# Shaping a minibinder against a periplasmic heavy metal sensor

The target is a periplasmic heavy metal sensor from a Betaproteobacteria bacterium.

Target sequence: MQVHQMRGGGMERGGMRMLRGLDLSEAQRDQIFKTFHDQAPAMRERMKAARAAHEELRKATTAPSFDGARVRQAADAVGKAQADAAYARAETMSRVLAVLTPEQRAKLEQRRAQGPRRGPRS

Starting binder: SEELSDEEVREEIKELYEDALEAYRKGDLDPKEKYEKAFGIYLFAIFNTDNAEVVLEAQYYAIDLLDAD

Predicted complex (target, then binder):
């Protein structure tokens, strides 16, 4: 199992595993990285809003008495944060895919489709 | 299927964060590498779950790593 004994700091985990087999050029890696860098300010604002919404719901939930309006408002804010995260996920995936060549996108789609068939065969 | 559960995704993003933070504080990562690790946490989550709360958790780890001294 030497192939799975990756070198220490060289063990590749996370999202780059999904992209690893696509032979990304250094320029493509830099473009994807720049996309994340450019998105960081919006990501910070979404994070702040999500934390505030979850904290308020927690406080409203543990309050000495039930305040329906407070709970409703906090729950709605949590829902909005979840919707914003889903939108952001779609946008980021779209931008990552846009960096890829048609051949790389086809390979990625083939690898993603293998999920239902991955068990007994590769 | 062989897809990771949301619990497994949560465990992995935490480990990715802890490993990257430790490496950065030891001086083993320059600022660009720190950004790449933070990006990797977020990318991992968005490709392995559609659960918005798990994606938000990955965002928390990524931003906390970017903000680390």
């Amino acid at each position: 199992m030497q192939v799975h004994q990756m070198r220490g700091g060289g063990m590749e985990r996370g999202g780059m595993r999904m992209l690893r087999g696509l032979d990304l050029s250094e320029a493509q890696r830099d473009q994807i990285f720049k996309t994340f860098h450019d998105q960081a300010p919006a990501m910070r604002e979404r994070m702040k809003a999500a934390r505030a919404a979850h904290e308020e719901l927690r406080k409203a939930t543990t309050a000495p008495s039930f305040d329906g309006a407070r709970v409703r408002q906090a729950a709605d804010a949590v829902g909005k944060a979840q919707a914003d995260a889903a939108y952001a996920r779609a946008e980021t995936m779209s931008r990552v895919l846009a960096v890829l060549t048609p051949e790389q996108r086809a390979k990625l789609e083939q690898r993603r489709a293998q999920g239902p068939r991955r068990g007994p065969r590769s | 299927s062989e897809e990771l559960s949301d619990e497994e995704v949560r465990e992995e993003i935490k480990e990715l964060y802890e490993d990257a933070l430790e490496a950065y504080r030891k001086g083993d990562l320059d600022p660009k590498e720190k950004y790449e690790k933070a990006f990797g946490i977020y990318l991992f989550a968005i490709f392995n779950t559609d659960n918005a709360e798990v994606v938000l958790e990955a965002q928390y780890y990524a931003i906390d790593l970017l903000d680390a001294d």

Every structure and binding outcome here is a prediction, and nothing was measured.

## The binder's first helix and the loop after its second

What does Glu15Asp do to the starting binder? The substitution is predicted to be harmless, with no gain either, so the starting binder remains the current lead. Glu15 has no steady contact with the target, and the shorter Asp only grazes the target's Arg13.

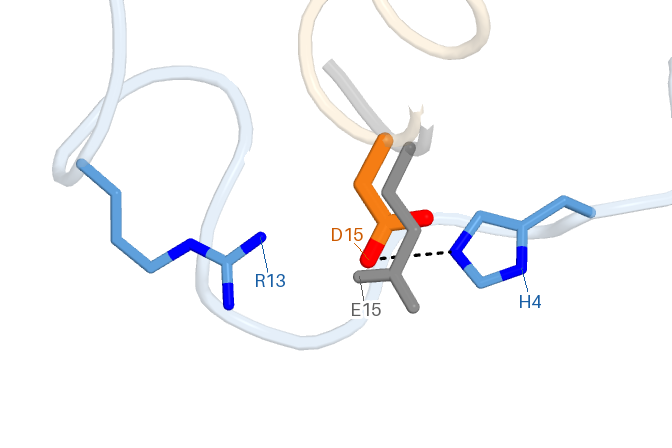
Glu15Asp is shown with the target's His4 and Arg13, with the old side chain gray, the new one orange and target residues blue. Throughout, dashed lines are the polar contacts of just the one model drawn; the discussion ignores those that don't recur across predictions.

How does Asp50Glu fare in the loop? It ranks about level and is not kept. Either acid merely brushes the target's Arg89, while the binder's Glu53 stops packing against the target's Gln82 at no apparent cost.

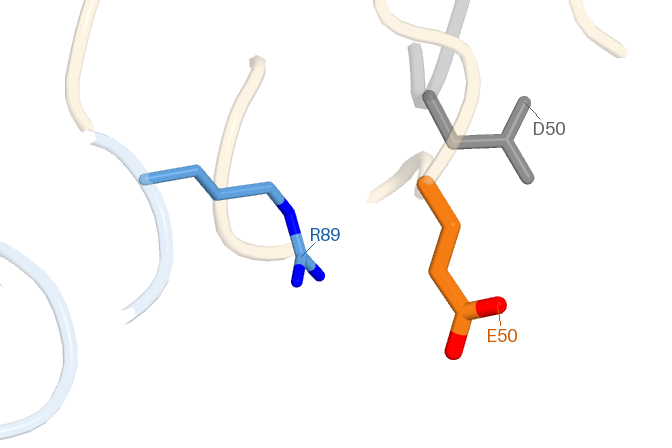
Asp50Glu is shown with the target's Arg89.

## Across the second and third helices

What happens with Gln59Tyr? This candidate is predicted to bind more weakly and is dropped. Tyr still rests on the target's Met43 but loses the hydrogen bond Gln makes to its Arg46. The binder shifts, and its Asp64 loses a salt bridge to the target's Arg51. A bulky ring seems a poor replacement for a flexible polar partner of arginine.

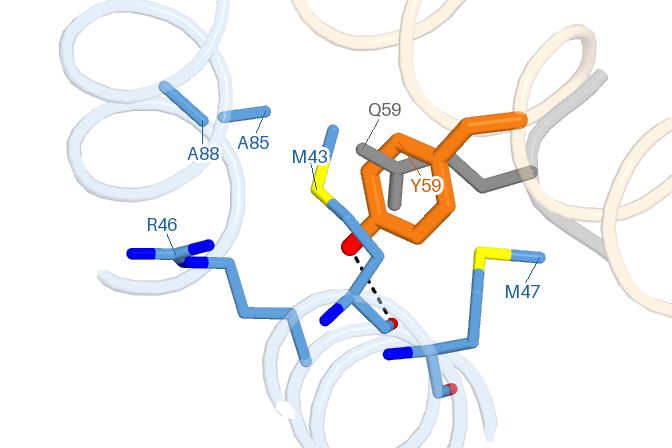
Gln59Tyr is shown with the target's Met43, Arg46 and Met47.

Where does Leu43Gln + Thr49Ile rank? It ranks worse, and the current lead stands. Leu43 only skims the target's Gly15, Met16, Leu19 and Val96, whereas Gln packs against Met16 and Phe36. Ile49 preserves the backbone hydrogen bond to the target's Arg89, but the binder's Tyr42 leaves the target's Thr92. A polar amide among greasy residues may be costly, though neither substitution is tested alone.

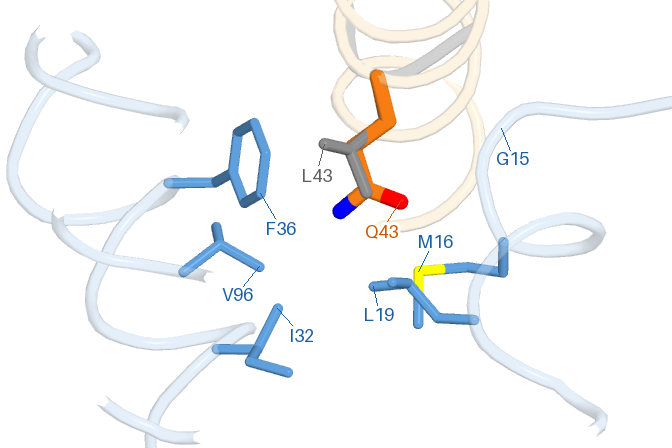
Leu43Gln is shown with the target's Gly15, Met16, Leu19, Phe36 and Val96.

What is the effect of Tyr35Phe + Lys37Arg? The pair comes out ahead in the prediction and becomes the current lead. Without its hydroxyl, the ring at 35 trades the target's Phe33 for Phe36 while staying on His37. Lys37 has no steady partner, but Arg lies against the target's Arg13 despite their like charges. A less polar ring may suit this aromatic patch, but the credit cannot be divided between the substitutions.

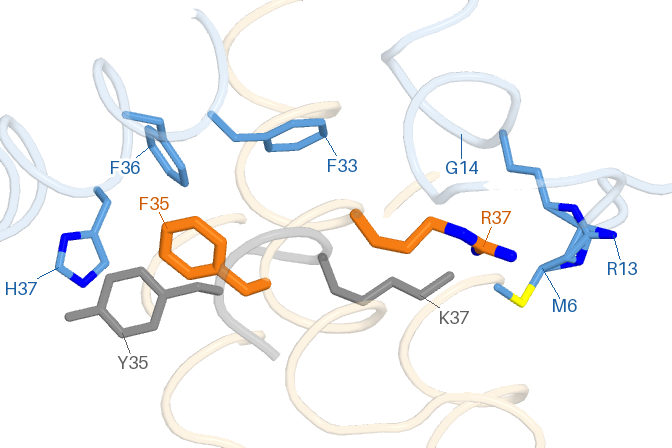
Tyr35Phe + Lys37Arg is shown with the target's Arg13, Phe33, Phe36 and His37.

How does Leu56Met compare? It is computed to be unfavorable and is set aside. Leu sits against the target's Ala50 and Ala85, while Met meets Gln82 instead and the binder shifts. New bonds, from the binder's Gly40 backbone to the target's Gly15 and from its Asp50 to the target's Arg89, do not compensate. Compact Leu probably fits the alanine surface better.

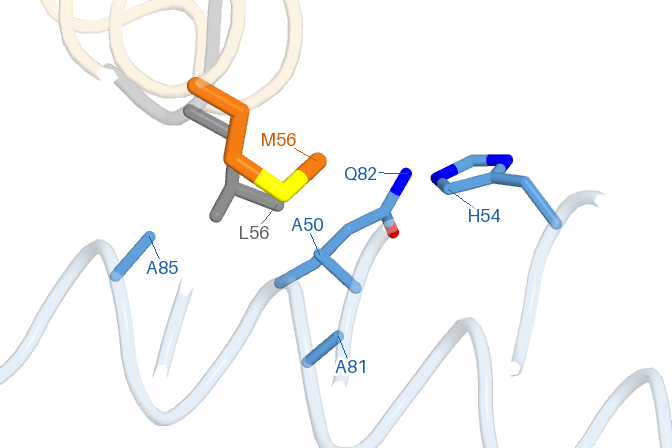
Leu56Met is shown with the target's Ala50, Gln82 and Ala85.

What comes of Phe35Leu? The candidate ranks worse, so Phe stays. Leu touches the target's Phe33 and Phe36 but lets go of His37, and a new salt bridge between the binder's Glu15 and the target's Arg13 does not make up the difference. An aromatic ring, which reaches His37 as either Tyr or Phe, appears preferable.

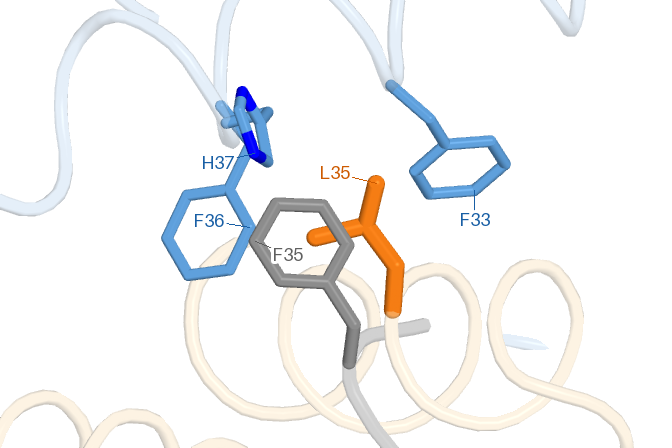
Phe35Leu is shown with the target's Phe33, Phe36 and His37.

## The far end of the second helix

What does Ile46Leu do? It is predicted to bind much more weakly and is rejected. Ile packs against the target's Arg89, Thr92 and Met93, and its backbone hydrogen-bonds to Arg89. Leu loses both that bond and Met93, and as the binder shifts, its Phe47 also leaves Met93. Since the two side chains are isomers, shape is the likely cause.

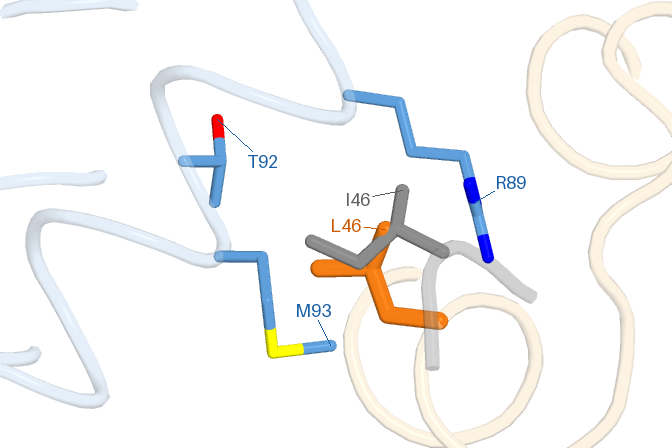
Ile46Leu is shown with the target's Arg89, Thr92 and Met93.

How does the binder respond to Phe47Asp? It comes out behind in the prediction, leaving the current lead unchanged. Phe nestles among the target's Met18, Met93, Val96, Leu97, Leu108 and Arg112, with a backbone hydrogen bond to Arg112. Asp makes only a salt bridge to Arg112, and the binder docks differently. The charge pair apparently cannot replace a filled hydrophobic pocket.

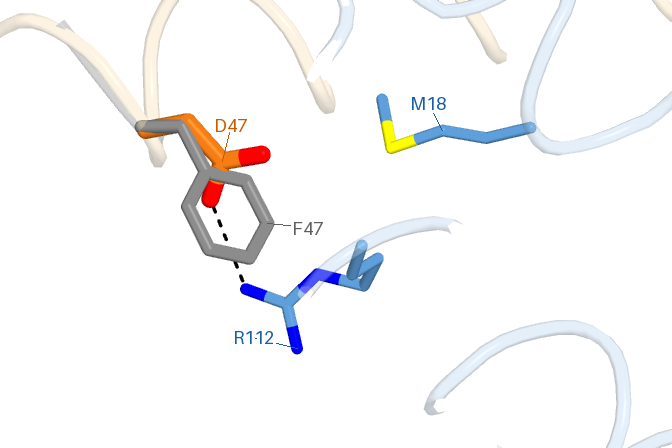
Phe47Asp is shown with the target's Met18 and Arg112, with the old binder laid onto the new pose.

## Sites on all three helices

What about Glu8Leu, in the first helix? It is computed to be neutral and is not adopted. Glu hardly reaches the target's Arg117, whereas Leu packs against it. That arginine lies in a loop near the chain's end, where added contact may be worth little.

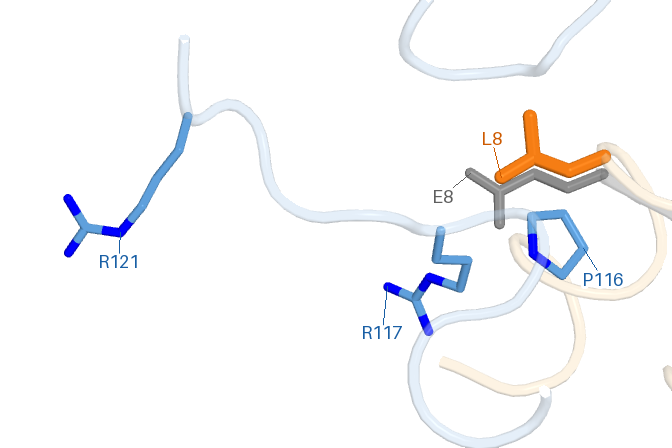
Glu8Leu is shown with the target's Pro116, Arg117 and Arg121.

Where does Leu56Phe land? It is predicted to be harmful, so Leu remains. Phe keeps the target's Ala50 and Ala85 and adds Met47, but the binder's Ala52 and Glu53 lose their packing and hydrogen bond, respectively, with the target's Gln82. The bonds gained with Met56 reappear, again without a net benefit. Both results suggest that this site favors Leu's size and shape.

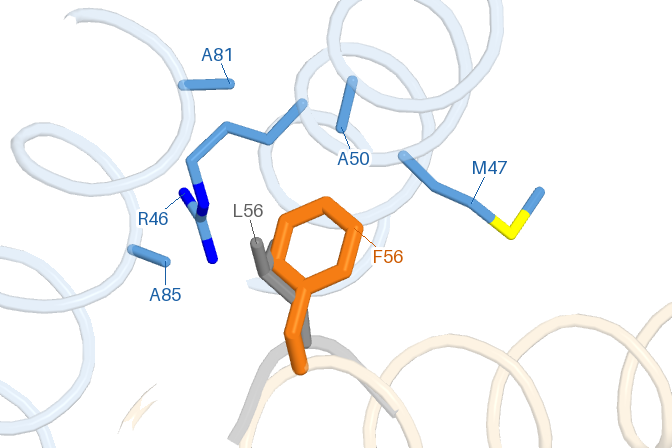
Leu56Phe is shown with the target's Met47, Ala50 and Ala85.

What follows from Phe39Ala? This candidate is predicted to bind more tightly and takes over as the current lead. Ala gives up the target's Ile32 but still touches Phe33 and Phe36, and the binder's Ala62 now reaches Phe36 too. Removing the ring may make room for the target's own aromatic side chain to settle between the binder's helices.

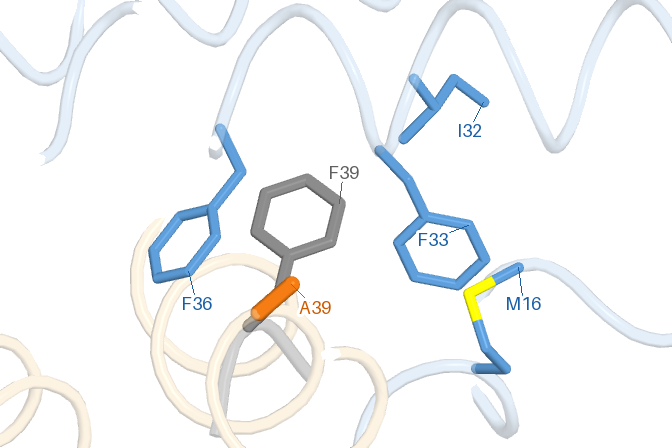
Phe39Ala is shown with the target's Ile32, Phe33 and Phe36.

## Facing the target's arginines and methionines

How does Ile46Tyr + Ile63Thr perform? It ranks far worse and is discarded. In the current lead, Ile46 holds the target's Arg89, Thr92 and Met93, while Ile63 lies on Met43 and Arg44. The candidate has no reliably predicted placement, so its contacts cannot be read. Tyr may be too large or Thr too polar, and either or both could be responsible.

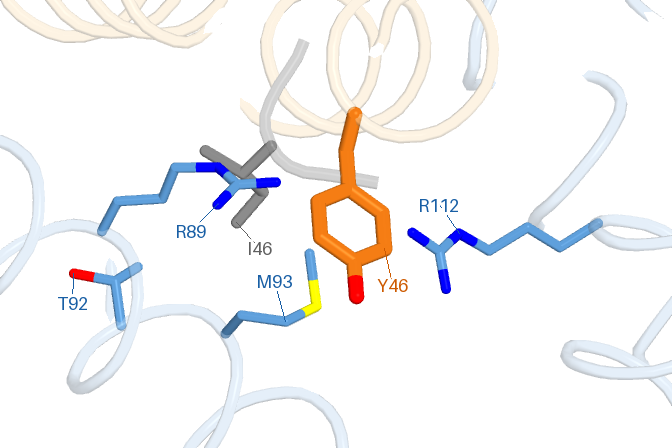
Ile46Tyr is shown with the target's Arg89, Thr92 and Met93.

What happens with Ile46Val? It is predicted to be harmless but no improvement, so Ile stays. Val retains the packing against the target's Arg89, Thr92 and Met93 and the backbone bond to Arg89, while the binder's Tyr42 gains a hydrogen bond to Thr92. Val and Ile both branch at the beta carbon, unlike Leu and Tyr, which suggests that this shape matters.

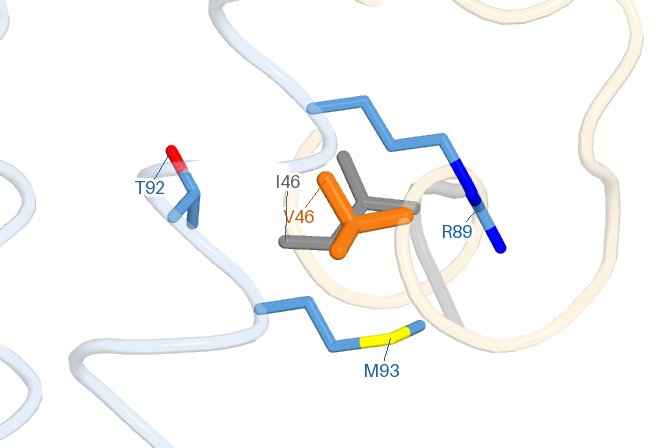
Ile46Val is shown with the target's Arg89, Thr92 and Met93.

What is the result of Gln59Glu? It is computed to be favorable and becomes the current lead. The hydrogen bond to the target's Arg46 turns into a salt bridge, and packing on Met43 survives, though Met47 is lost. The binder's Leu56 and Ile63 pick up the target's Arg46 and Ala40 respectively, while its Tyr60 leaves the target's Arg51. Glu probably helps by adding a complementary charge in nearly the same shape.

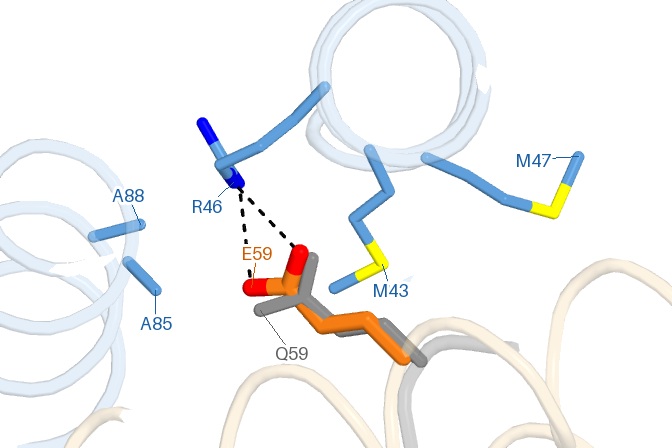
Gln59Glu is shown with the target's Met43, Arg46 and Met47.

How does Glu36Ala + Phe47Arg fare? It comes out far behind in the prediction and is not kept. Beforehand, Glu36 rests on the target's Phe33 and Phe47 fills the pocket around its Met18, Met93 and Val96. Afterward, no dependable binding arrangement emerges. A charge in that pocket is a plausible cause, as with Asp47, but Glu36Ala may also contribute.

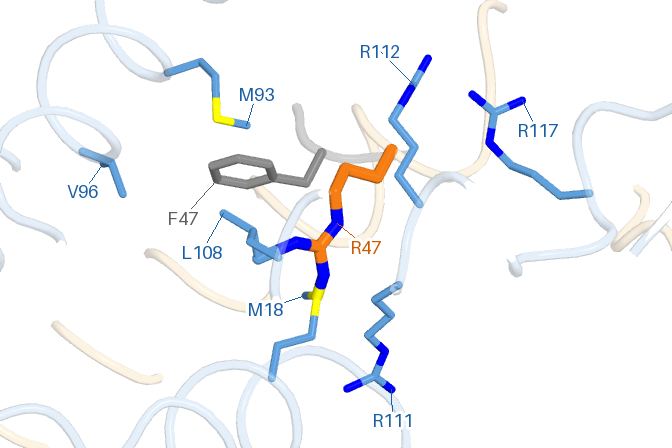
Phe47Arg is shown with the target's Met18, Met93, Val96, Leu108 and Arg112.

## What this target wants

The best design carries Tyr35Phe + Lys37Arg + Phe39Ala + Gln59Glu. It ranks far better than the starting binder, and its interface is predicted with confidence.

Final binder: SEELSDEEVREEIKELYEDALEAYRKGDLDPKEKFERAAGIYLFAIFNTDNAEVVLEAEYYAIDLLDAD

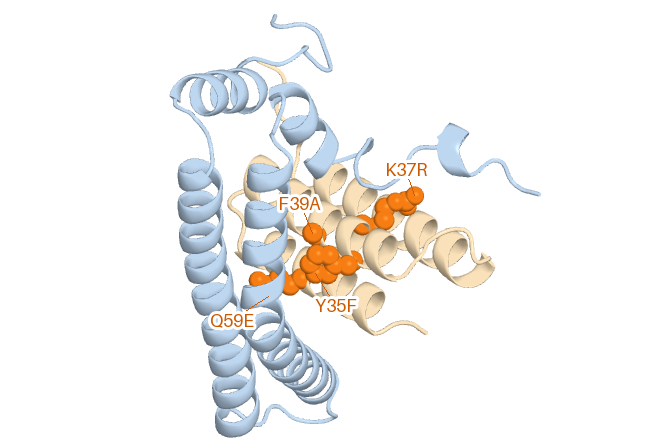
The final complex is shown with the target pale blue, the binder pale orange and the side chains that differ from the start as orange spheres.

The predictions favor an interface carried by the binder's second and third helices. Position 46 needs a beta-branched hydrophobic residue, Ile or Val, against the target's Arg89, Thr92 and Met93, with Phe47 filling the neighboring pocket. Around the target's Phe33, Phe36 and His37, an aromatic ring at 35 and a small Ala at 39 are preferred. Leu suits position 56, by the target's Ala85.

Along the third helix, acids meet the target's arginines: Glu59 pairs with Arg46, Asp64 with Arg51 and Asp67 with Arg44, although only position 59 is varied here.

The predictions argue against Leu at 35 or 46, charge at 47, Met or Phe at 56, and bulky rings at 39 or 59. The substitutions tried at binder positions 8, 15 and 50 make little predicted difference.